A nanobody against Pyramidobacter molybdopterin oxidoreductase

The starting design was a nanobody (VHH) that sat across a strand, a loop and a helix of its target, a molybdopterin oxidoreductase from Pyramidobacter. Every complex described here was modelled, and every outcome is a prediction drawn from those models, not a measurement.

Target sequence, possibly one domain of the protein: MSERREYTCIVCPNGCPLQVETSGGEKAKLVSVTGNLCPRGARWAKQEVEDPRRTIATNVLVEGGTLPVASVRTLDAVPLKDIMAVRESLKGIVLHAPVRAGDIVADHPAGVPCRVAVTRHVPRKG

Starting design: DVQLVESGGGLVQAGGSLRLSCAASGFTFTNGYMYWGRQAPGKGREWVSGIFDDGIGRAYASSVKGRFTISRDNAKNTLYLQMNNLKPEDTALYYCARTDSGRGYFGGIEYWGQGTQVTVSS

Residues are numbered sequentially along each chain, not by an antibody scheme. Binder R58 and Y60 formed main-chain hydrogen bonds with the target strand spanning V31 to V33. Binder Y33, Y35 and W47 gathered around target P39, while F52 and Y105 lay against the helix. Binder D54 formed a salt bridge with target K46, and the CDR3 backbone hydrogen-bonded to target R43. Each variant was made from, and compared with, the best design so far, called the working design.

The first swap, G57R in CDR2, came out far behind in the prediction. The glycine had only grazed target L30 and V31, and with arginine the binder could not be placed with confidence. A long side chain here may have crowded the neighbouring strand pairing.

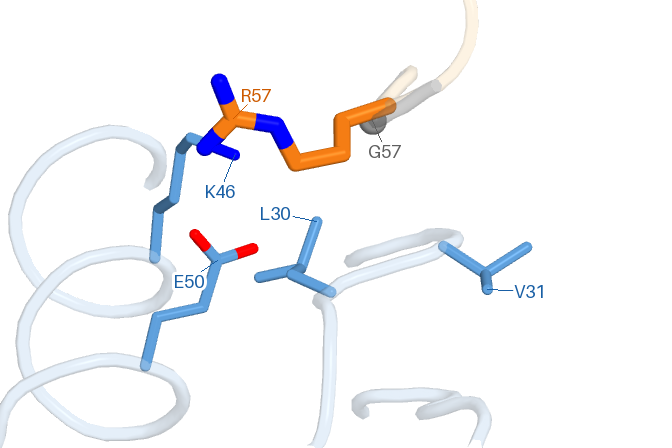
G57R laid onto the earlier pose near target L30, V31, K46 and E50, with the old side chain gray, the new one orange and target residues blue. These views use one predicted model apiece and draw its polar contacts as dashes; the description keeps to bonds found in a majority of the models.

G57M, at the same position, brought a large predicted loss. Methionine is uncharged and might have suited hydrophobic target L30 and V31, yet no reliable pose emerged. That suggested a problem of size more than charge.

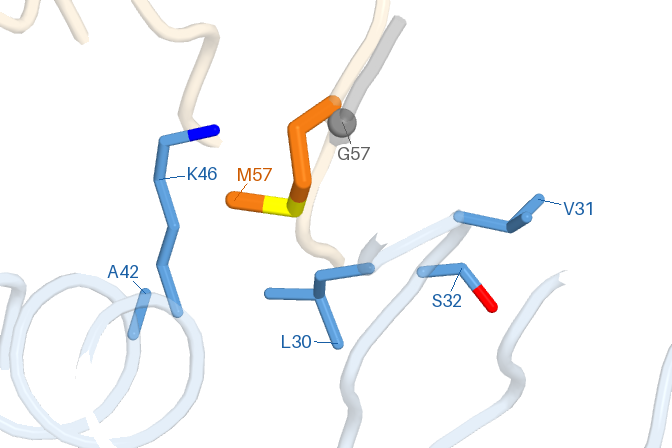
G57M beside target L30, V31, S32, A42 and K46.

With Y33E in CDR1, predicted affinity stayed about the same. The tyrosine had rested on target P39 and R43. Glutamate gave up the proline but stayed against the arginine and formed a salt bridge with it, apparently an even trade. The swap was not kept.

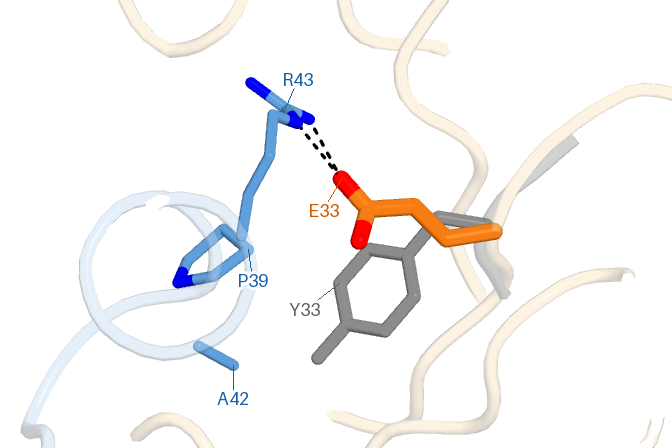
Y33E with target P39, A42 and R43.

Pairing Y33F with A59L in CDR2 was predicted to weaken binding greatly. Binder Y33 had lain against the helix and A59 had lightly touched target V33, N36 and A42, but the variant had no dependable placement. Leucine may have overfilled the space beside the strand, although neither swap was tested alone.

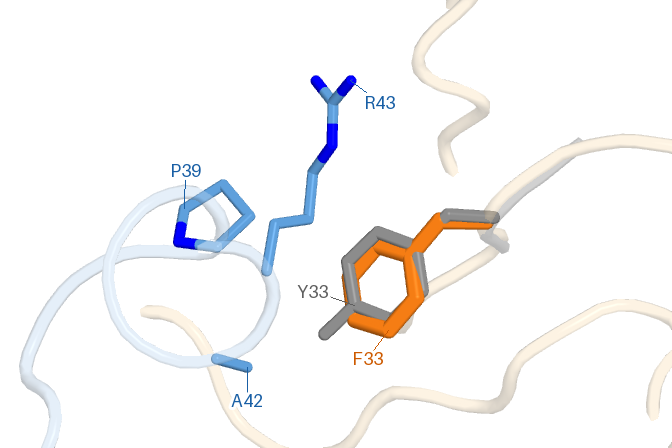
Y33F laid onto the earlier pose, with target P39, A42 and R43.

For G57W, predicted affinity was far lower. Glycine's faint contact with target L30 and V31 again gave way to an uncertain pose. Charged, flexible hydrophobic and aromatic side chains had now fared alike, pointing to a lack of room or a backbone shape that favors glycine.

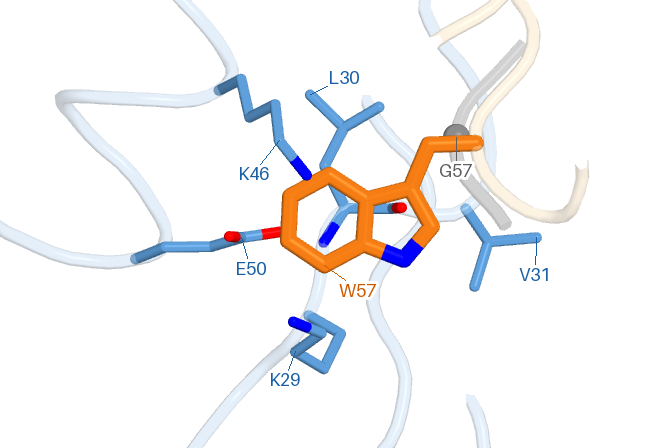
G57W laid onto the earlier pose, near target K29, L30, V31, K46 and E50.

G107M in CDR3 left the prediction essentially unchanged. Both residues hydrogen-bonded to target R43 through the backbone, which probably explains why the side chain mattered little. The starting sequence remained the working design.

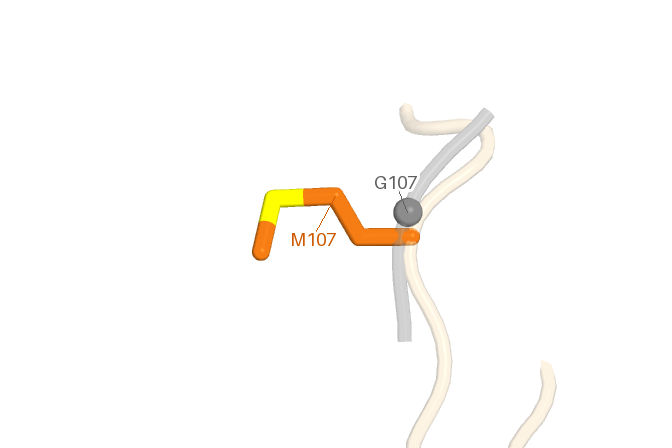
G107M, with no target residue near enough to be drawn.

The next variant combined T99L and G104Y in CDR3 and came out ahead in the prediction. Threonine had merely brushed target R43, whereas leucine settled against P39, R40 and R43. At binder position 104, glycine's backbone bond to target R43 gave way to a tyrosine that reached target Q47, R53 and A77 and hydrogen-bonded to the R53 backbone. Elsewhere, binder Y33 gained a hydrogen bond to the backbone of target P39, binder W47 met target L37, and the backbone of binder D100 bonded to target R43. The larger side chains plausibly covered more surface, though the credit belongs to the pair. Both entered the working design.

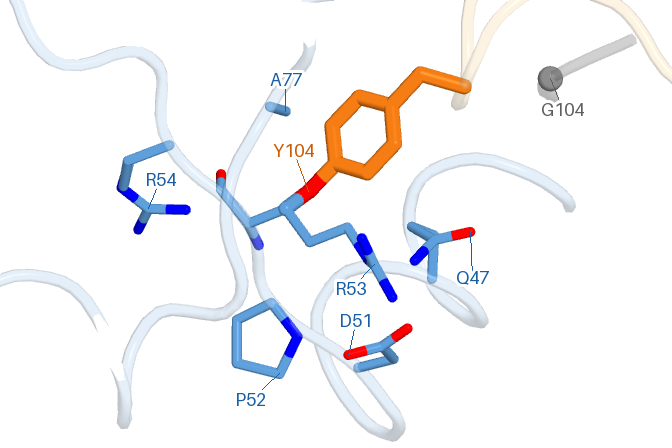
G104Y among target Q47, D51, P52, R53, R54 and A77.

Y33F together with F52M in CDR2 came out about level. Phenylalanine, lacking the hydroxyl, lost the hydrogen bond to target P39 but still touched that residue, and exchanged R43 for A42. Methionine kept target A42 and K46 while losing L30 and R43, and binder W47 picked up A42. The remaining hydrophobic contact seemed sufficient, but neither swap was retained.

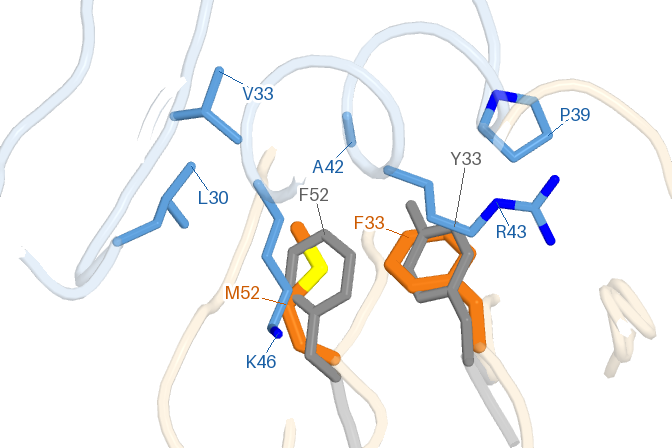
F52M and Y33F with target L30, V33, P39, A42, R43 and K46.

F52P with G57A gave a predicted loss. Phenylalanine had spanned target L30, A42, R43 and K46, while proline reached only K46. Alanine did touch target L30, but binder R58 lost its main-chain bonds to target V31 and V33, and binder Y33 lost its bond to P39. Either swap could have distorted CDR2 and loosened the strand pairing.

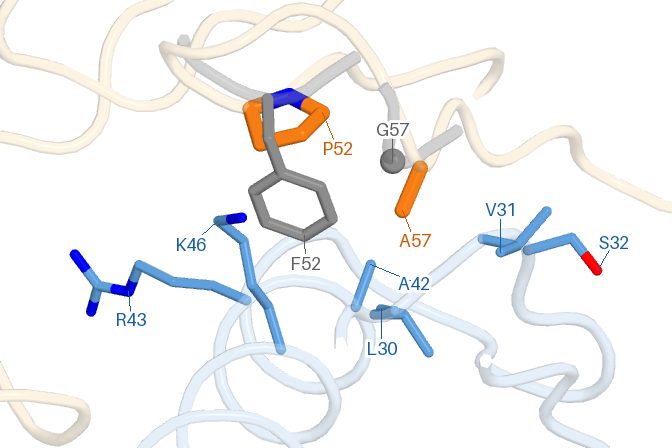
F52P and G57A with target L30, V31, S32, A42, R43 and K46.

E110D in CDR3 made no appreciable difference to predicted affinity and was set aside. The shorter acid preserved the salt bridge with target R40, although binder Y33 lost its hydrogen bond to target P39. Charge seemed to matter more than reach.

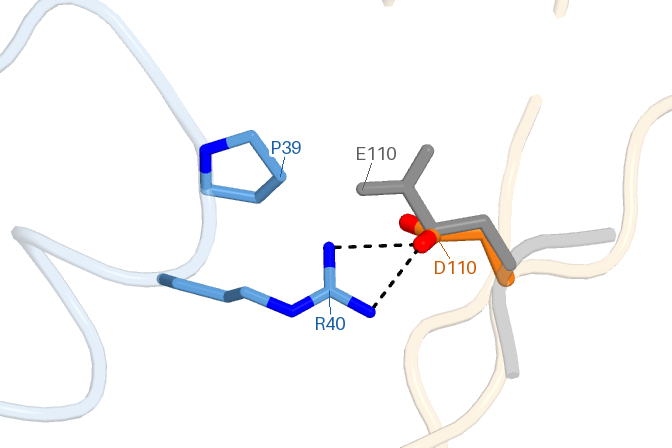
E110D near target P39 and R40.

S101G, also in CDR3, was predicted to strengthen binding. Serine had scarcely met target R43, whereas glycine bonded to it through the backbone, and binder Y105 gained contact with target E48 and R53. In exchange, binder D100 lost its bond to R43 and binder L99 drew away from P39. Glycine's flexibility may have let the loop settle more closely. The swap joined T99L and G104Y in the working design.

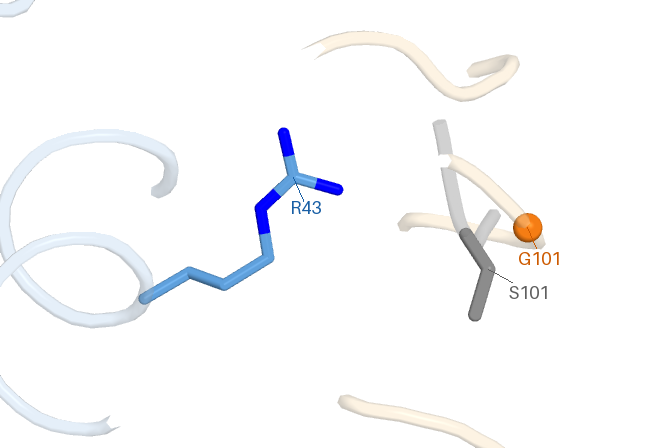
S101G beside target R43.

Y104N came out behind in the prediction. The tyrosine had lain against target Q47 and R53 and hydrogen-bonded to the latter, while asparagine only skimmed R43. Binder Y105 also lost target E48 and R53. This single swap suggested that the large ring both made useful contacts and helped position its neighbour, and Y104 stayed.

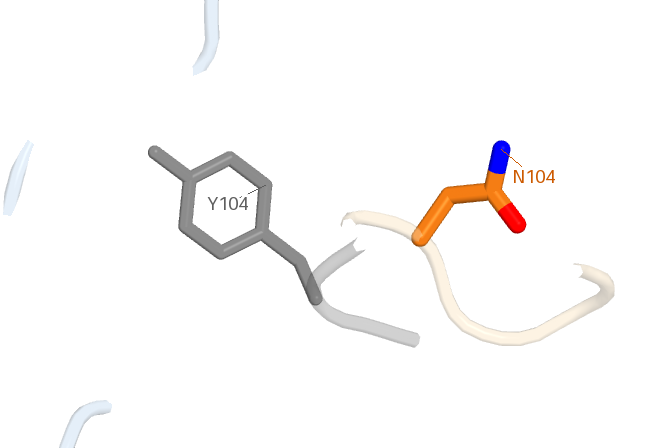
Y104N, with the old binder laid onto the new pose and no target residue near enough to be drawn.

With R103K in CDR3, predicted affinity held steady. Lysine kept the salt bridge to target D76 and also rested against that residue, so either positive side chain appeared to serve. The working design kept arginine.

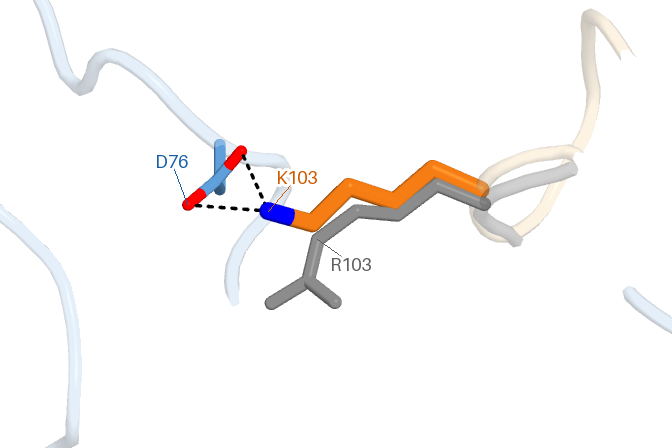
R103K beside target D76.

Combining Y33S with D54H in CDR2 produced a large predicted loss. Tyrosine had engaged target P39 and R43, and aspartate had paired with K46, albeit near the like charge of target E50. The variant could not be placed reliably. Lost packing, a lost salt bridge or both may have been responsible.

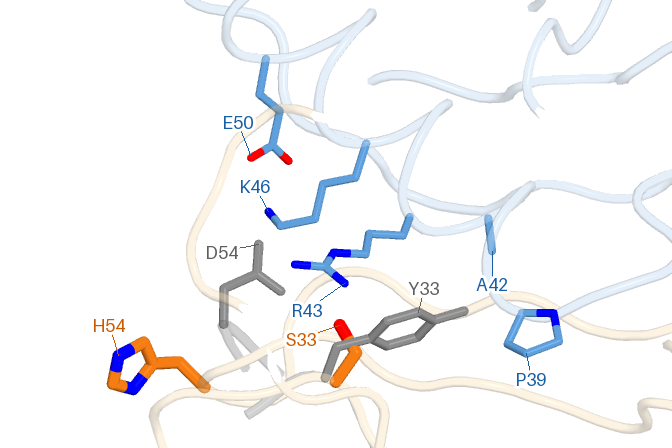
Y33S and D54H with target P39, A42, R43, K46 and E50.

Y33L gave a predicted gain and was carried forward. Leucine stayed against target P39 but gave up tyrosine's hydrogen bond and its contact with R43. Binder L99 returned to P39, while binder G108 lost a backbone bond to target R40. A compact hydrophobic residue may have allowed a snugger fit around the proline, though the contacts alone do not clearly explain the gain.

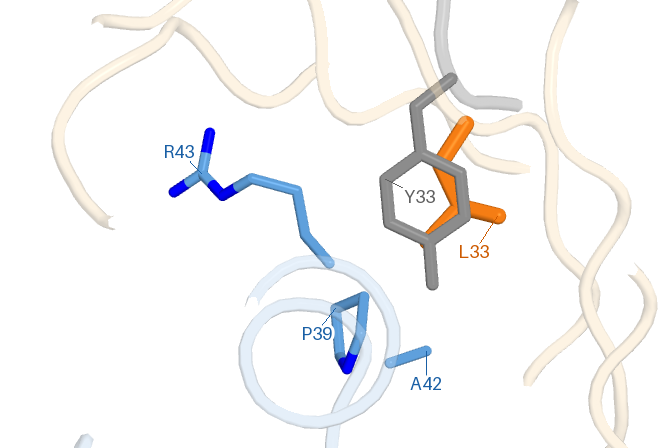
Y33L with target P39, A42 and R43.

The best design overall therefore carried Y33L, T99L, S101G and G104Y. It came out far ahead of the start in the prediction, with moderate confidence in its modelled interface.

Final design: DVQLVESGGGLVQAGGSLRLSCAASGFTFTNGLMYWGRQAPGKGREWVSGIFDDGIGRAYASSVKGRFTISRDNAKNTLYLQMNNLKPEDTALYYCARLDGGRYYFGGIEYWGQGTQVTVSS

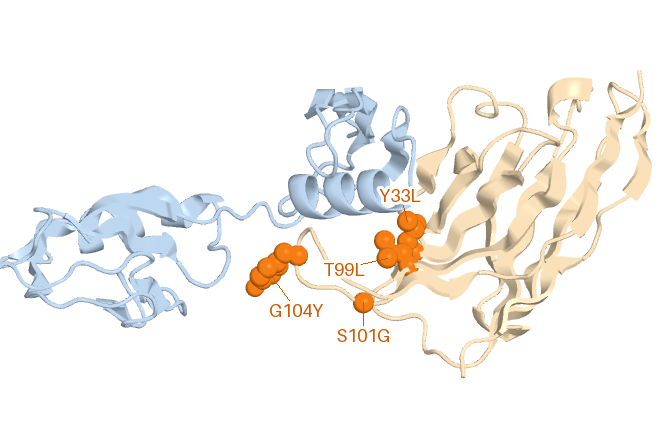
The whole final complex, with the target pale blue, the binder pale orange and the side chains that differ from the start as orange spheres.

Against this target, the predictions favor a hydrophobic cluster around target P39, supplied by binder L33, Y35, W47 and L99, and a sizeable hydrophobic residue at binder position 52 against the helix. They favor main-chain pairing of binder R58 and Y60 with the target strand, with glycine next to it at position 57. In CDR3, they favor glycine at 101, whose backbone meets target R43, and tyrosines at 104 and 105 against target Q47 and R53. Complementary charges complete the modelled interface: acids at binder 54 and 110 for target K46 and R40, and a base at binder 103 for target D76.

The predictions argue most clearly against bulk at binder position 57, and also against shrinking Y104 to asparagine. Proline at binder 52, alanine at 57, leucine at 59, serine at 33 and histidine at 54 deserve caution too, though each fell behind only as part of a pair.